The target is alpha-ribazole phosphatase from Alphaproteobacteria.

Target sequence: MGVILLRHTRPDVAEGTCYGRTDYPPAESFSEEAAEVLAALPPVHRVLSSPLLRCTRLADHIGAARGLPVETDPRLIEIDFGAWEGTPWAEVPRDGLDHWAAHFYESRPHGGESVGMFYARVVPFLEEMHGAGTVLAVTHAGLMRAALHHAGREGAWQMKFPYGSFIELP

Starting binder sequence: SLAIGSSPIMAFILDDIEDEEFLREAYEILAEGQRRRDRFRPGMRLDELLAAADAEDMARLLRAFDRWRERSR

Predicted structure:
Amino acid sequence: MGVILLRHTRPDVAEGTCYGRTDYPPAESFSEEAAEVLAALPPVHRVLSSPLLRCTRLADHIGAARGLPVETDPRLIEIDFGAWEGTPWAEVPRDGLDHWAAHFYESRPHGGESVGMFYARVVPFLEEMHGAGTVLAVTHAGLMRAALHHAGREGAWQMKFPYGSFIELP
Amino acid sequence: SLAIGSSPIMAFILDDIEDEEFLREAYEILAEGQRRRDRFRPGMRLDELLAAADAEDMARLLRAFDRWRERSR
């Protein structure tokens, strides 16, 4: 499997805001960030993207530069944080954060997706990419964590990915 | 353990923070937790420290985040 997972560029939202499926567009730094991504990105044969603007703008930039069409796949959307979306993490109810920390996989105190629900929709995408050649999927940090967890990487859920960084899955 | 003594939620909270002063404070809080458990190694990365954090480390980190947000207004 040759899938490359690429995290979107910096979104146009205040630092420390909780968001997942909320469709924030790229920040004004997009052109500089996208150029750096394109310069570092290895050859790919196919471009997929989360349908969210922060991903599709980057995917479209890459597709145009590489002469490849871009396809969207809703399974690539970040975890849905429900009622917490748009709220600074510091203002999210502390009882909710504590509950989520204690019951990381199964709880959904925000009313969106539990991590388990999120993981369950991501796995079929990853399995479909097995043997598909070198595919680029422009996506989000949570999905990259889920993918590494699926691949058996210890500590996957705690991993951090700078904006515009990518990982290659075996 | 991923349950109470190791909290993955901090990686999600920290996804979009680039402020160097805050990130250094976050590192030091987590590193201090490892030193108290006699498990700190020089050169540990933030993701390794997050994986090893316990509930008290998480609470301290969230309070530091609250302070950062207030000073950033």
């Amino acid at each position: 499997m040759g899938v490359i997972l690429l995290r979107h560029t910096r979104p146009d939202v205040a630092e420390g805001t909780c968001y997942g499926r909320t469709d924030y567009p790229p920040a004004e730094s997009f052109s500089e960030e996208a150029a750096e991504v394109l310069a570092a990105l290895p050859p790919v044969h196919r471009v997929l993207s989360s349908p969210l603007l922060r991903c599709t703008r980057l995917a479209d930039h890459i597709g145009a530069a590489r002469g490849l069409p871009v396809e969207t796949d809703p399974r690539l959307i970040e975890i849905d944080f429900g009622a917490w979306e748009g709220t600074p993490w510091a203002e999210v109810p502390r009882d909710g954060l504590d509950h989520w920390a204690a019951h990381f996989y199964e709880s959904r105190p925000h009313g969106g997706e539990s991590v388990g629900m999120f993981y369950a929709r991501v796995v079929p995408f990853l399995e479909e990419m097995h043997g598909a050649g070198t595919v680029l999927a422009v996506t989000h940090a949570g999905l990259m964590r889920a993918a590494l967890h699926h691949a058996g990487r210890e500590g996957a859920w705690q991993m951090k990915f700078p904006y515009g960084s990518f990982i290659e899955l075996p | 353990s991923l349950a109470i003594g190791s909290s993955p939620i901090m990686a999600f909270i920290l996804d979009d923070i680039e402020d160097e002063e805050f990130l250094r404070e976050a590192y030091e809080i987590l590193a201090e937790g490892q030193r108290r458990r006699d498990r700190f190694r020089p050169g540990m990365r933030l993701d390794e420290l997050l994986a090893a954090a316990d509930a008290e480390d998480m609470a301290r980190l969230l309070r530091a985040f609250d302070r950062w947000r207030e000073r950033s207004r």

All structures here are computer models, and all effects on binding are predicted from them rather than measured.

The first design makes four mutations in the starting binder: S6→D, P8→L, L50→S and F65→A. P8, in helix 1, rests on target F104, W157 and Q158, and F65, in helix 4, on target G16, W89 and A90. S6 and L50 only graze the target. The predicted effect on binding is unfavorable, so the starting sequence remains the working design. L8 keeps the proline's partners and D6 makes little contact, but A65 hardly reaches target A90 and S50 has no lasting contact. Lost aromatic packing at position 65 is a plausible cost, though the four effects cannot be separated.

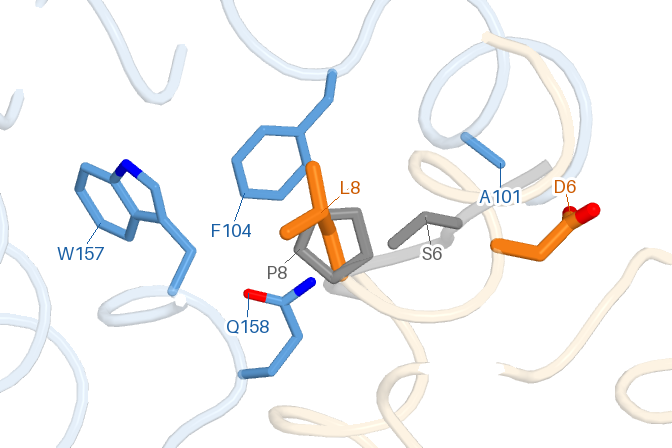
P8→L and S6→D near target A101, F104, W157 and Q158, with old side chains gray, new ones orange and target residues blue. Throughout, dashed lines are the polar contacts of just the one model drawn; the discussion ignores those that don't recur across predictions.

A11→G removes a methyl group from helix 1, where the alanine touches target Q158 and its backbone hydrogen-bonds to target R145. If it is introduced, the prediction is essentially no change in binding, and A11 stays. Glycine keeps the backbone bond, while binder D47 and L50 pick up contacts with target K160 and Q158. The methyl group seems to contribute little.

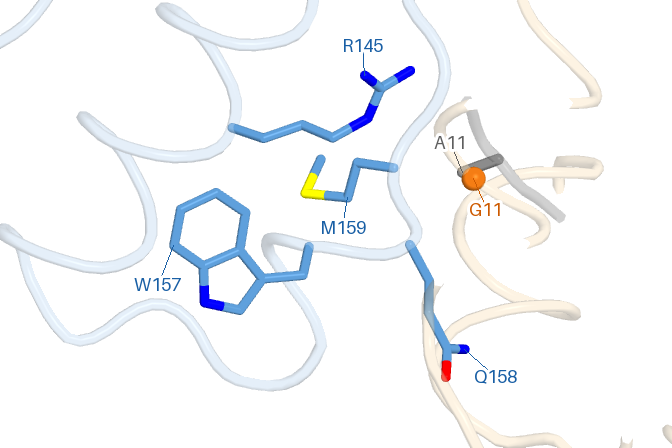
A11→G beside target R145, W157, Q158 and M159.

The next design pairs I9→L with D16→H in helix 1. I9 lies against target L97, W100, A101 and F104. D16 forms a salt bridge with target R7 and hydrogen bonds with target Y19 and Y163. In this mutant, predicted binding is greatly enhanced, and it becomes the working design. L9 keeps the isoleucine's partners except F104. H16 settles against the target's G16–Y19 loop and W89, hydrogen-bonding to both, and binder F12 gains target I79 and G142. The helix may sit better as a whole, but either mutation could be responsible.

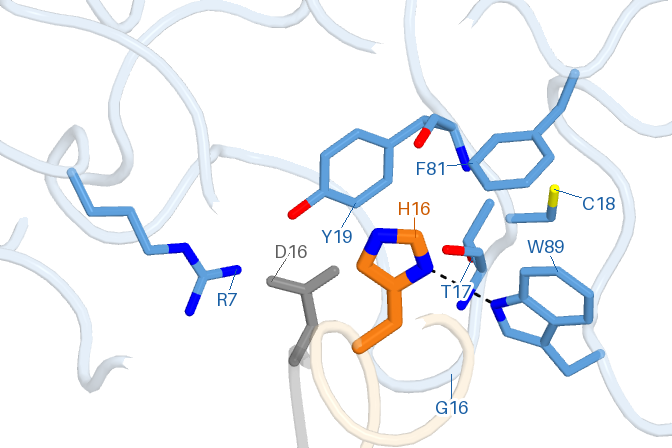
D16→H among target R7, G16, T17, C18, Y19 and W89.

D15→Q neutralizes a helix 1 aspartate that forms a salt bridge with target R145, bonds through its backbone to target R7 and lies near the like-charged target E78. The variant's modelled grip on the target is far looser than before, and D15 is retained. The binder cannot be placed reliably, so there are no new contacts to interpret. Losing the salt bridge may matter in this particular sequence.

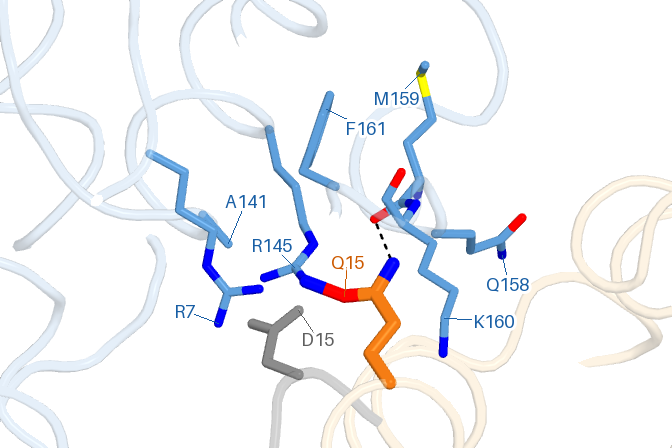
D15→Q with target R7, A141, R145, K160 and F161.

P8→R replaces the proline that lies on target F104, W157 and Q158. Against the target, it makes for a better predicted binder and joins the working design. R8 touches the same residues, while binder F12 gains target F81 and binder L9 loses target L97. Arginine's long side chain can lie along aromatic rings, and it suits a helix better than proline does. Either could help, although the similar contacts leave the cause open.

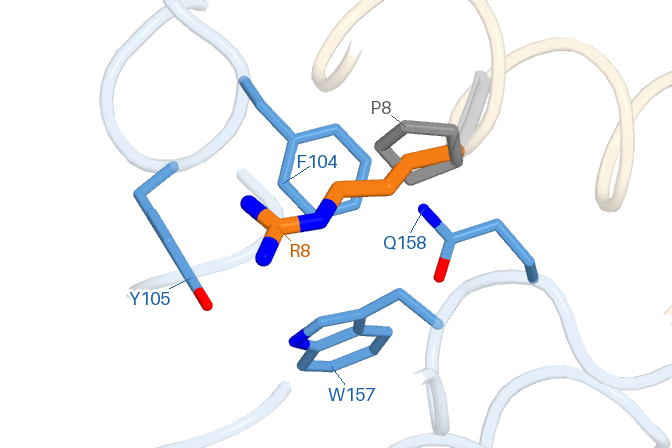
P8→R against target F104, Y105, W157 and Q158.

H16→D restores the starting aspartate where histidine hydrogen-bonds to target W89 and to the backbone of target G16, T17 and Y19. It is expected to leave binding about as is, and the working design keeps H16. D16 holds the same site, bonding to target G16, Y19 and W89. Histidine therefore looks dispensable here, which hints that I9→L mattered in the earlier pair, though R8 has been added since.

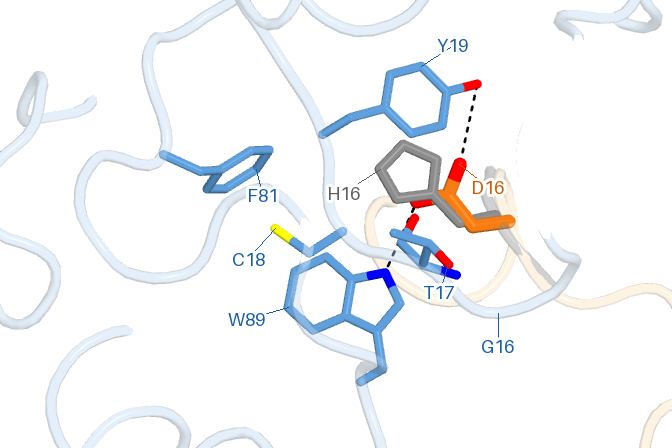
H16→D beside target G16, T17, Y19 and W89.

A11→G and D15→Q are now combined. In the working design, A11 contacts target R145 and Q158, and D15 forms salt bridges with target R145 and K160. The computed effect on binding is roughly null, and neither mutation is kept. G11 preserves the backbone bond to R145. Q15 hydrogen-bonds to target R145 and the F161 backbone, and lies against target R7, A141 and K160. Neutral hydrogen bonds can apparently stand in for the charge. The contrast with D15→Q alone could come from G11, R8 or both.

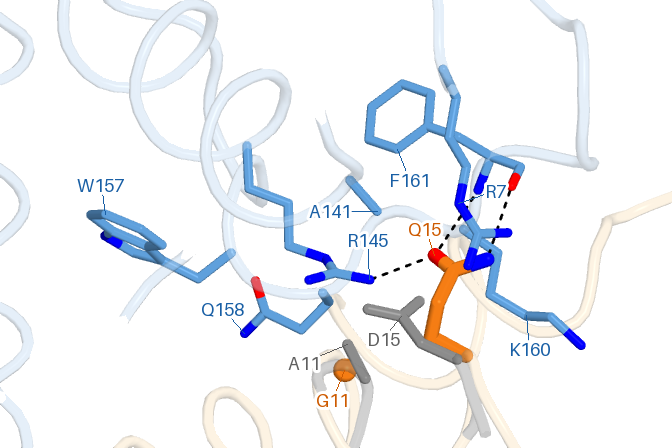
D15→Q and A11→G near target R7, A141, R145, K160 and F161.

Another design carries S6→V, R8→M, D19→H and F65→M. S6 brushes target A101, R8 covers target F104, W157 and Q158, the backbone of loop residue D19 bonds to target E15, and F65 touches target L97. With these mutations, the forecast for binding is severe impairment, and all are dropped. M8 trades target Q158 for V115, M65 lies on target W89 and A90, and V6 and H19 behave like their predecessors. Binder F12 loses target F104 and R145, so a disturbed fit of helix 1 may be the cost.

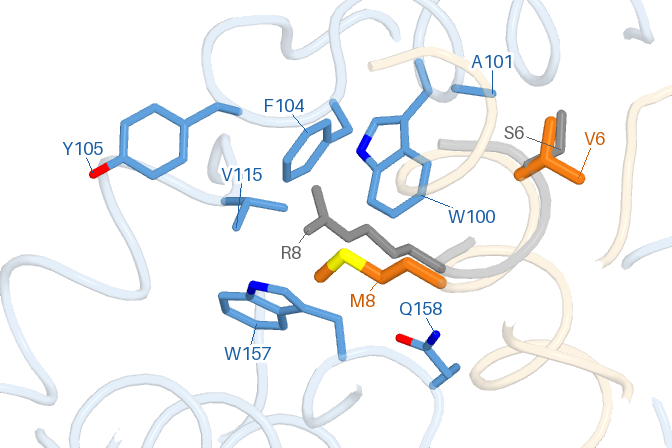
R8→M and S6→V with target A101, F104, V115, W157 and Q158.

A11→N puts a larger, polar side chain where alanine touches target Q158 and bonds through its backbone to target R145. The mutant's predicted binding is sharply diminished, so A11 remains. N11 hydrogen-bonds to the backbone of target W157, Q158 and M159, but its neighbors lose contacts: binder R8 with target Q158, F12 with target R145, and L14 its backbone bond to target K160. Since glycine is tolerated, this position probably needs to be small for the helix to lie close.

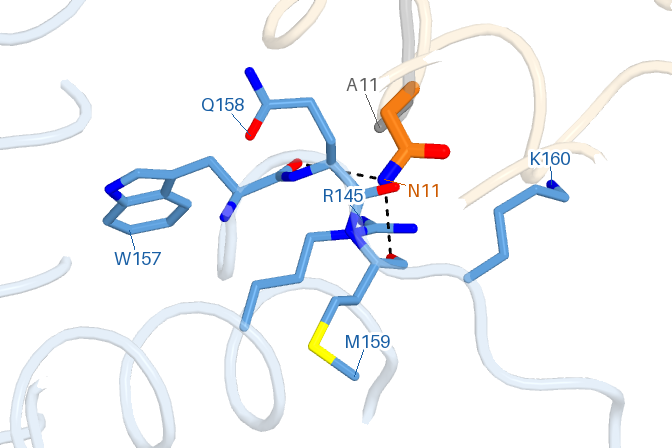
A11→N beside target R145, W157, Q158, M159 and K160.

R8→F and R69→Y exchange two arginines for aromatics. R8 sits on target F104, W157 and Q158, while R69, in helix 4, hydrogen-bonds to the backbone of target W89, A90 and V92. This variant's computed hold on the target is much looser, and both arginines stay. F8 keeps the same partners. Y69 lies on target P88, A90 and E91 and bonds to E91, but lacks the backbone bonds that arginine's several donors allow. That loss may contribute, as may binder F12 parting from target I79 and R145.

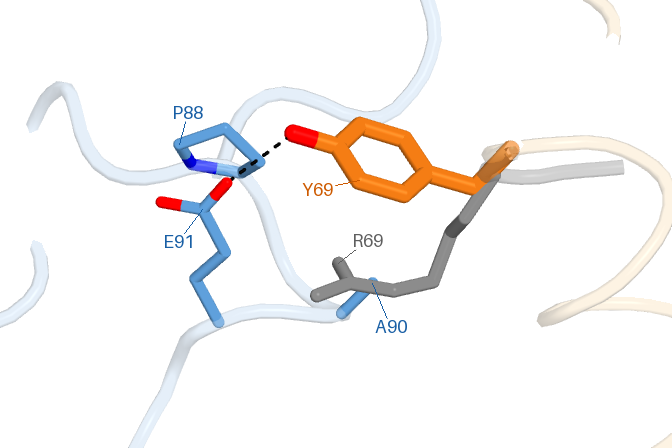
R69→Y near target P88, A90 and E91, with the old binder laid onto the new pose.

The next design combines L9→V, L14→Y, D15→W and E18→R. L9 touches target W100 and A101, L14 contacts target K160, D15 pairs with target R145 and K160, and loop residue E18 pairs with target R10. Together they make for a worse binder in the model and are set aside. V9 keeps the leucine's contacts, but Y14 only skims K160, W15 rests on K160 without salt bridges, and R18 brings a positive charge close to R10. A poorer charge match with this basic surface is a likely cause.

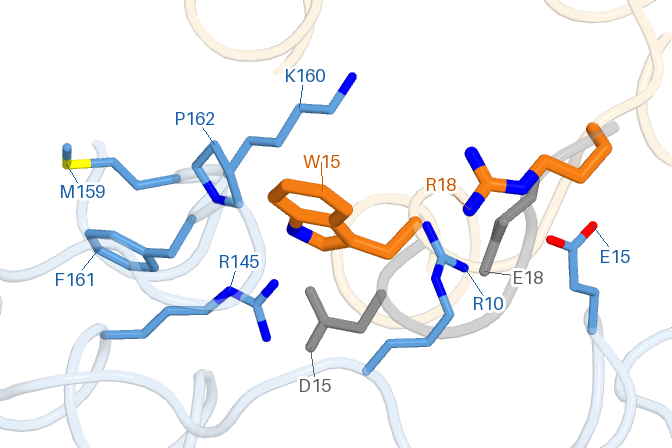
D15→W and E18→R with target R10, E15, R145 and K160.

S6→Y, L9→V, H16→D and S72→N come next. S6 and S72 make only glancing contact with target A101 and A90, respectively. L9 lies on target W100 and A101, and H16 on the target's G16–Y19 loop and W89. The set is expected to improve binding, and all four mutations enter the working design. Y6 stretches over target L97, D98 and A101 and hydrogen-bonds to target R94 and D98. V9 adds target F104, D16 keeps the bonds to target G16 and W89, and N72 remains peripheral. Tyrosine's ring and hydroxyl supply the most new contact, but its share of the gain is not isolated.

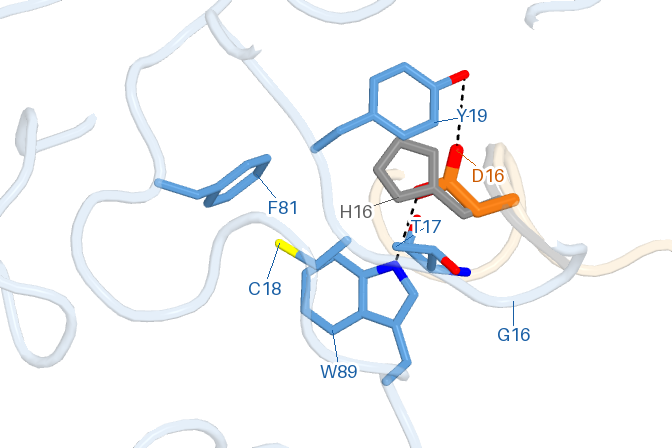
H16→D among target G16, T17, C18, Y19, F81 and W89.

A further design has R8→H, D19→H, W68→F and R69→Y. R8 lies on target F104, W157 and Q158, and D19 just reaches target E15. In helix 4, W68 leans on target W89 and A90, and R69 bonds to the backbone there. If these are introduced, binding is predicted to be badly impaired, so none is carried forward. H8 keeps its site and bonds to Q158, and the H19 backbone bonds to E15. However, F68 has no stable contact and Y69 moves to target E15, suggesting that helix 4 has lost its footing.

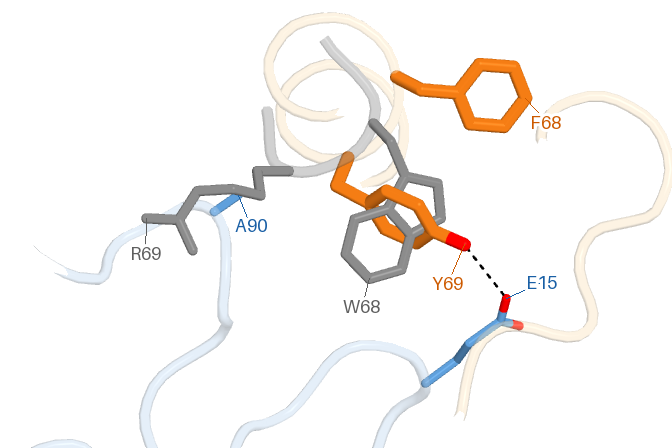
R69→Y and W68→F near target E15 and A90, with the old binder laid onto the new pose.

I17→H and E18→W alter the loop after helix 1. I17 grazes target E15, while E18 forms a salt bridge with target R10 and a backbone hydrogen bond with E15. Modelled binding is diminished in this mutant, which is not kept. H17 makes only faint contact, and W18 lies on target G16 with neither of the glutamate's bonds. Binder D16 leaves G16 for target R7 and Y163, so the bulky tryptophan may be displacing it.

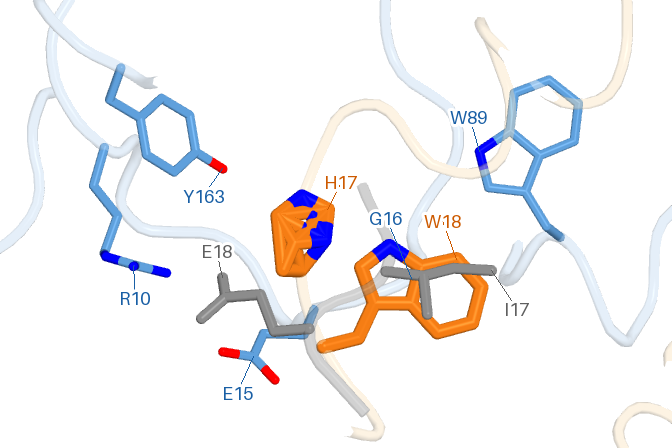
E18→W and I17→H beside target R10, E15, G16 and Y163.

D16→F places an aromatic ring where aspartate touches target G16 and T17 and hydrogen-bonds to target W89. The variant's predicted grip is not appreciably tighter or looser, and D16 stays. F16 retains the backbone-to-backbone bond with G16 and nestles against target C18, Y19 and W89. Aspartate, histidine and phenylalanine can all make that bond, which may explain the tolerance at this position.

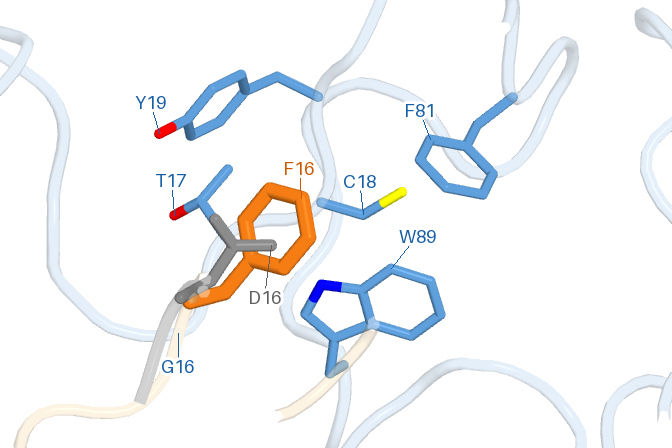
D16→F against target G16, C18, Y19 and W89.

E18→N shortens and neutralizes the glutamate that pairs with target R10 and contacts target E15. It makes for an essentially unchanged binder in the prediction, and E18 is retained. N18 still touches E15 but loses the salt bridge and backbone bond, while binder D16 gains target Y19. The salt bridge thus seems optional, and the designs with R18 or W18 may suffer instead from repulsion, bulk or their other mutations.

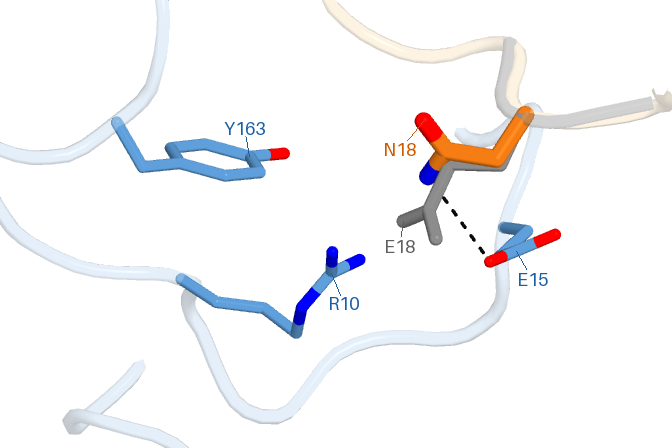
E18→N near target R10, E15 and Y163.

L2→F enlarges a residue at the start of helix 1 that rests on target A101 and A102. It is expected to leave binding much as it is, and L2 stays. F2 also reaches target D98, while binder Y6 loses its bond to the D98 backbone, so the two changes may offset each other.

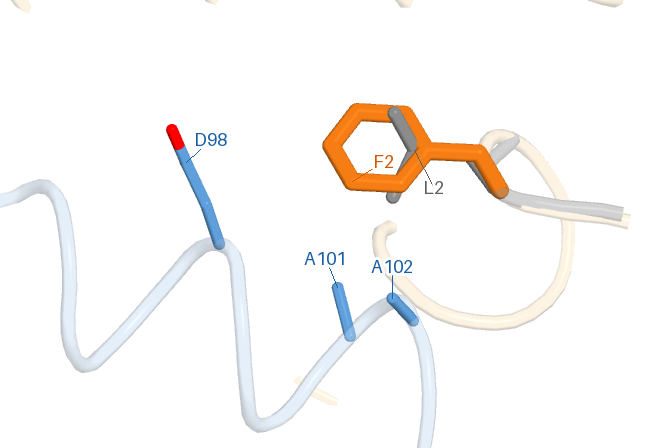
L2→F beside target D98, A101 and A102.

The best design overall is the one formed by S6→Y, L9→V, H16→D and S72→N. It differs from the start by S6→Y, P8→R, I9→V and S72→N, with position 16 back at aspartate. Its predicted binding is far better than that of the start, and its interface is modelled with confidence.

Final binder sequence: SLAIGYSRVMAFILDDIEDEEFLREAYEILAEGQRRRDRFRPGMRLDELLAAADAEDMARLLRAFDRWRERNR

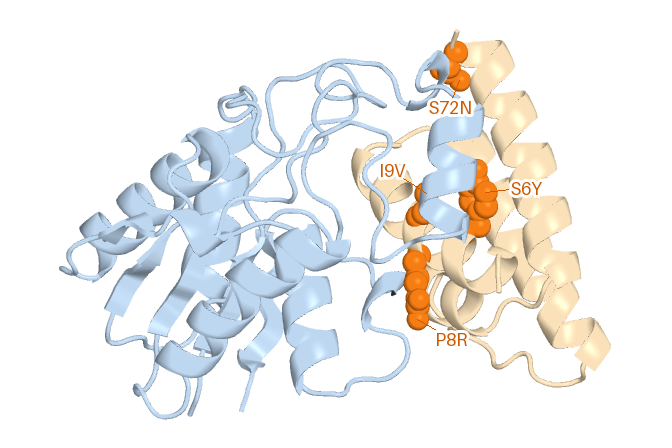
The whole final complex, with the target pale blue, the binder pale orange and side chains that differ from the start as orange spheres.

The predictions favor a binder whose helix 1 lies close against the target's aromatic surface. Binder F12, never itself varied, sits among target F81, W100, F104, R145 and W157, and several of the poorest designs lose its contact with R145. Around it, the favored residues are arginine at 8, an aliphatic side chain such as leucine or valine at 9, and alanine or glycine at 11. Tyrosine at 6, tested only alongside other mutations, extends the interface to target R94 and D98. Position 15 appears to need a polar partner for target R145, with aspartate more dependable than glutamine. In helix 4, the favored designs keep F65 near target L97, and W68 and R69 at target W89 and A90.

Binder positions 2, 16 and 18 allow more freedom, accepting phenylalanine at 2, histidine or phenylalanine at 16, and asparagine at 18. The clearest thing to avoid is a larger residue such as asparagine at 11, even though it adds hydrogen bonds. On the less direct evidence of combined mutations, the predictions also disfavor bulky aromatics at 14, 15 and 18, a positive charge facing target R10, and replacing the binder's R8, F65, W68 or R69.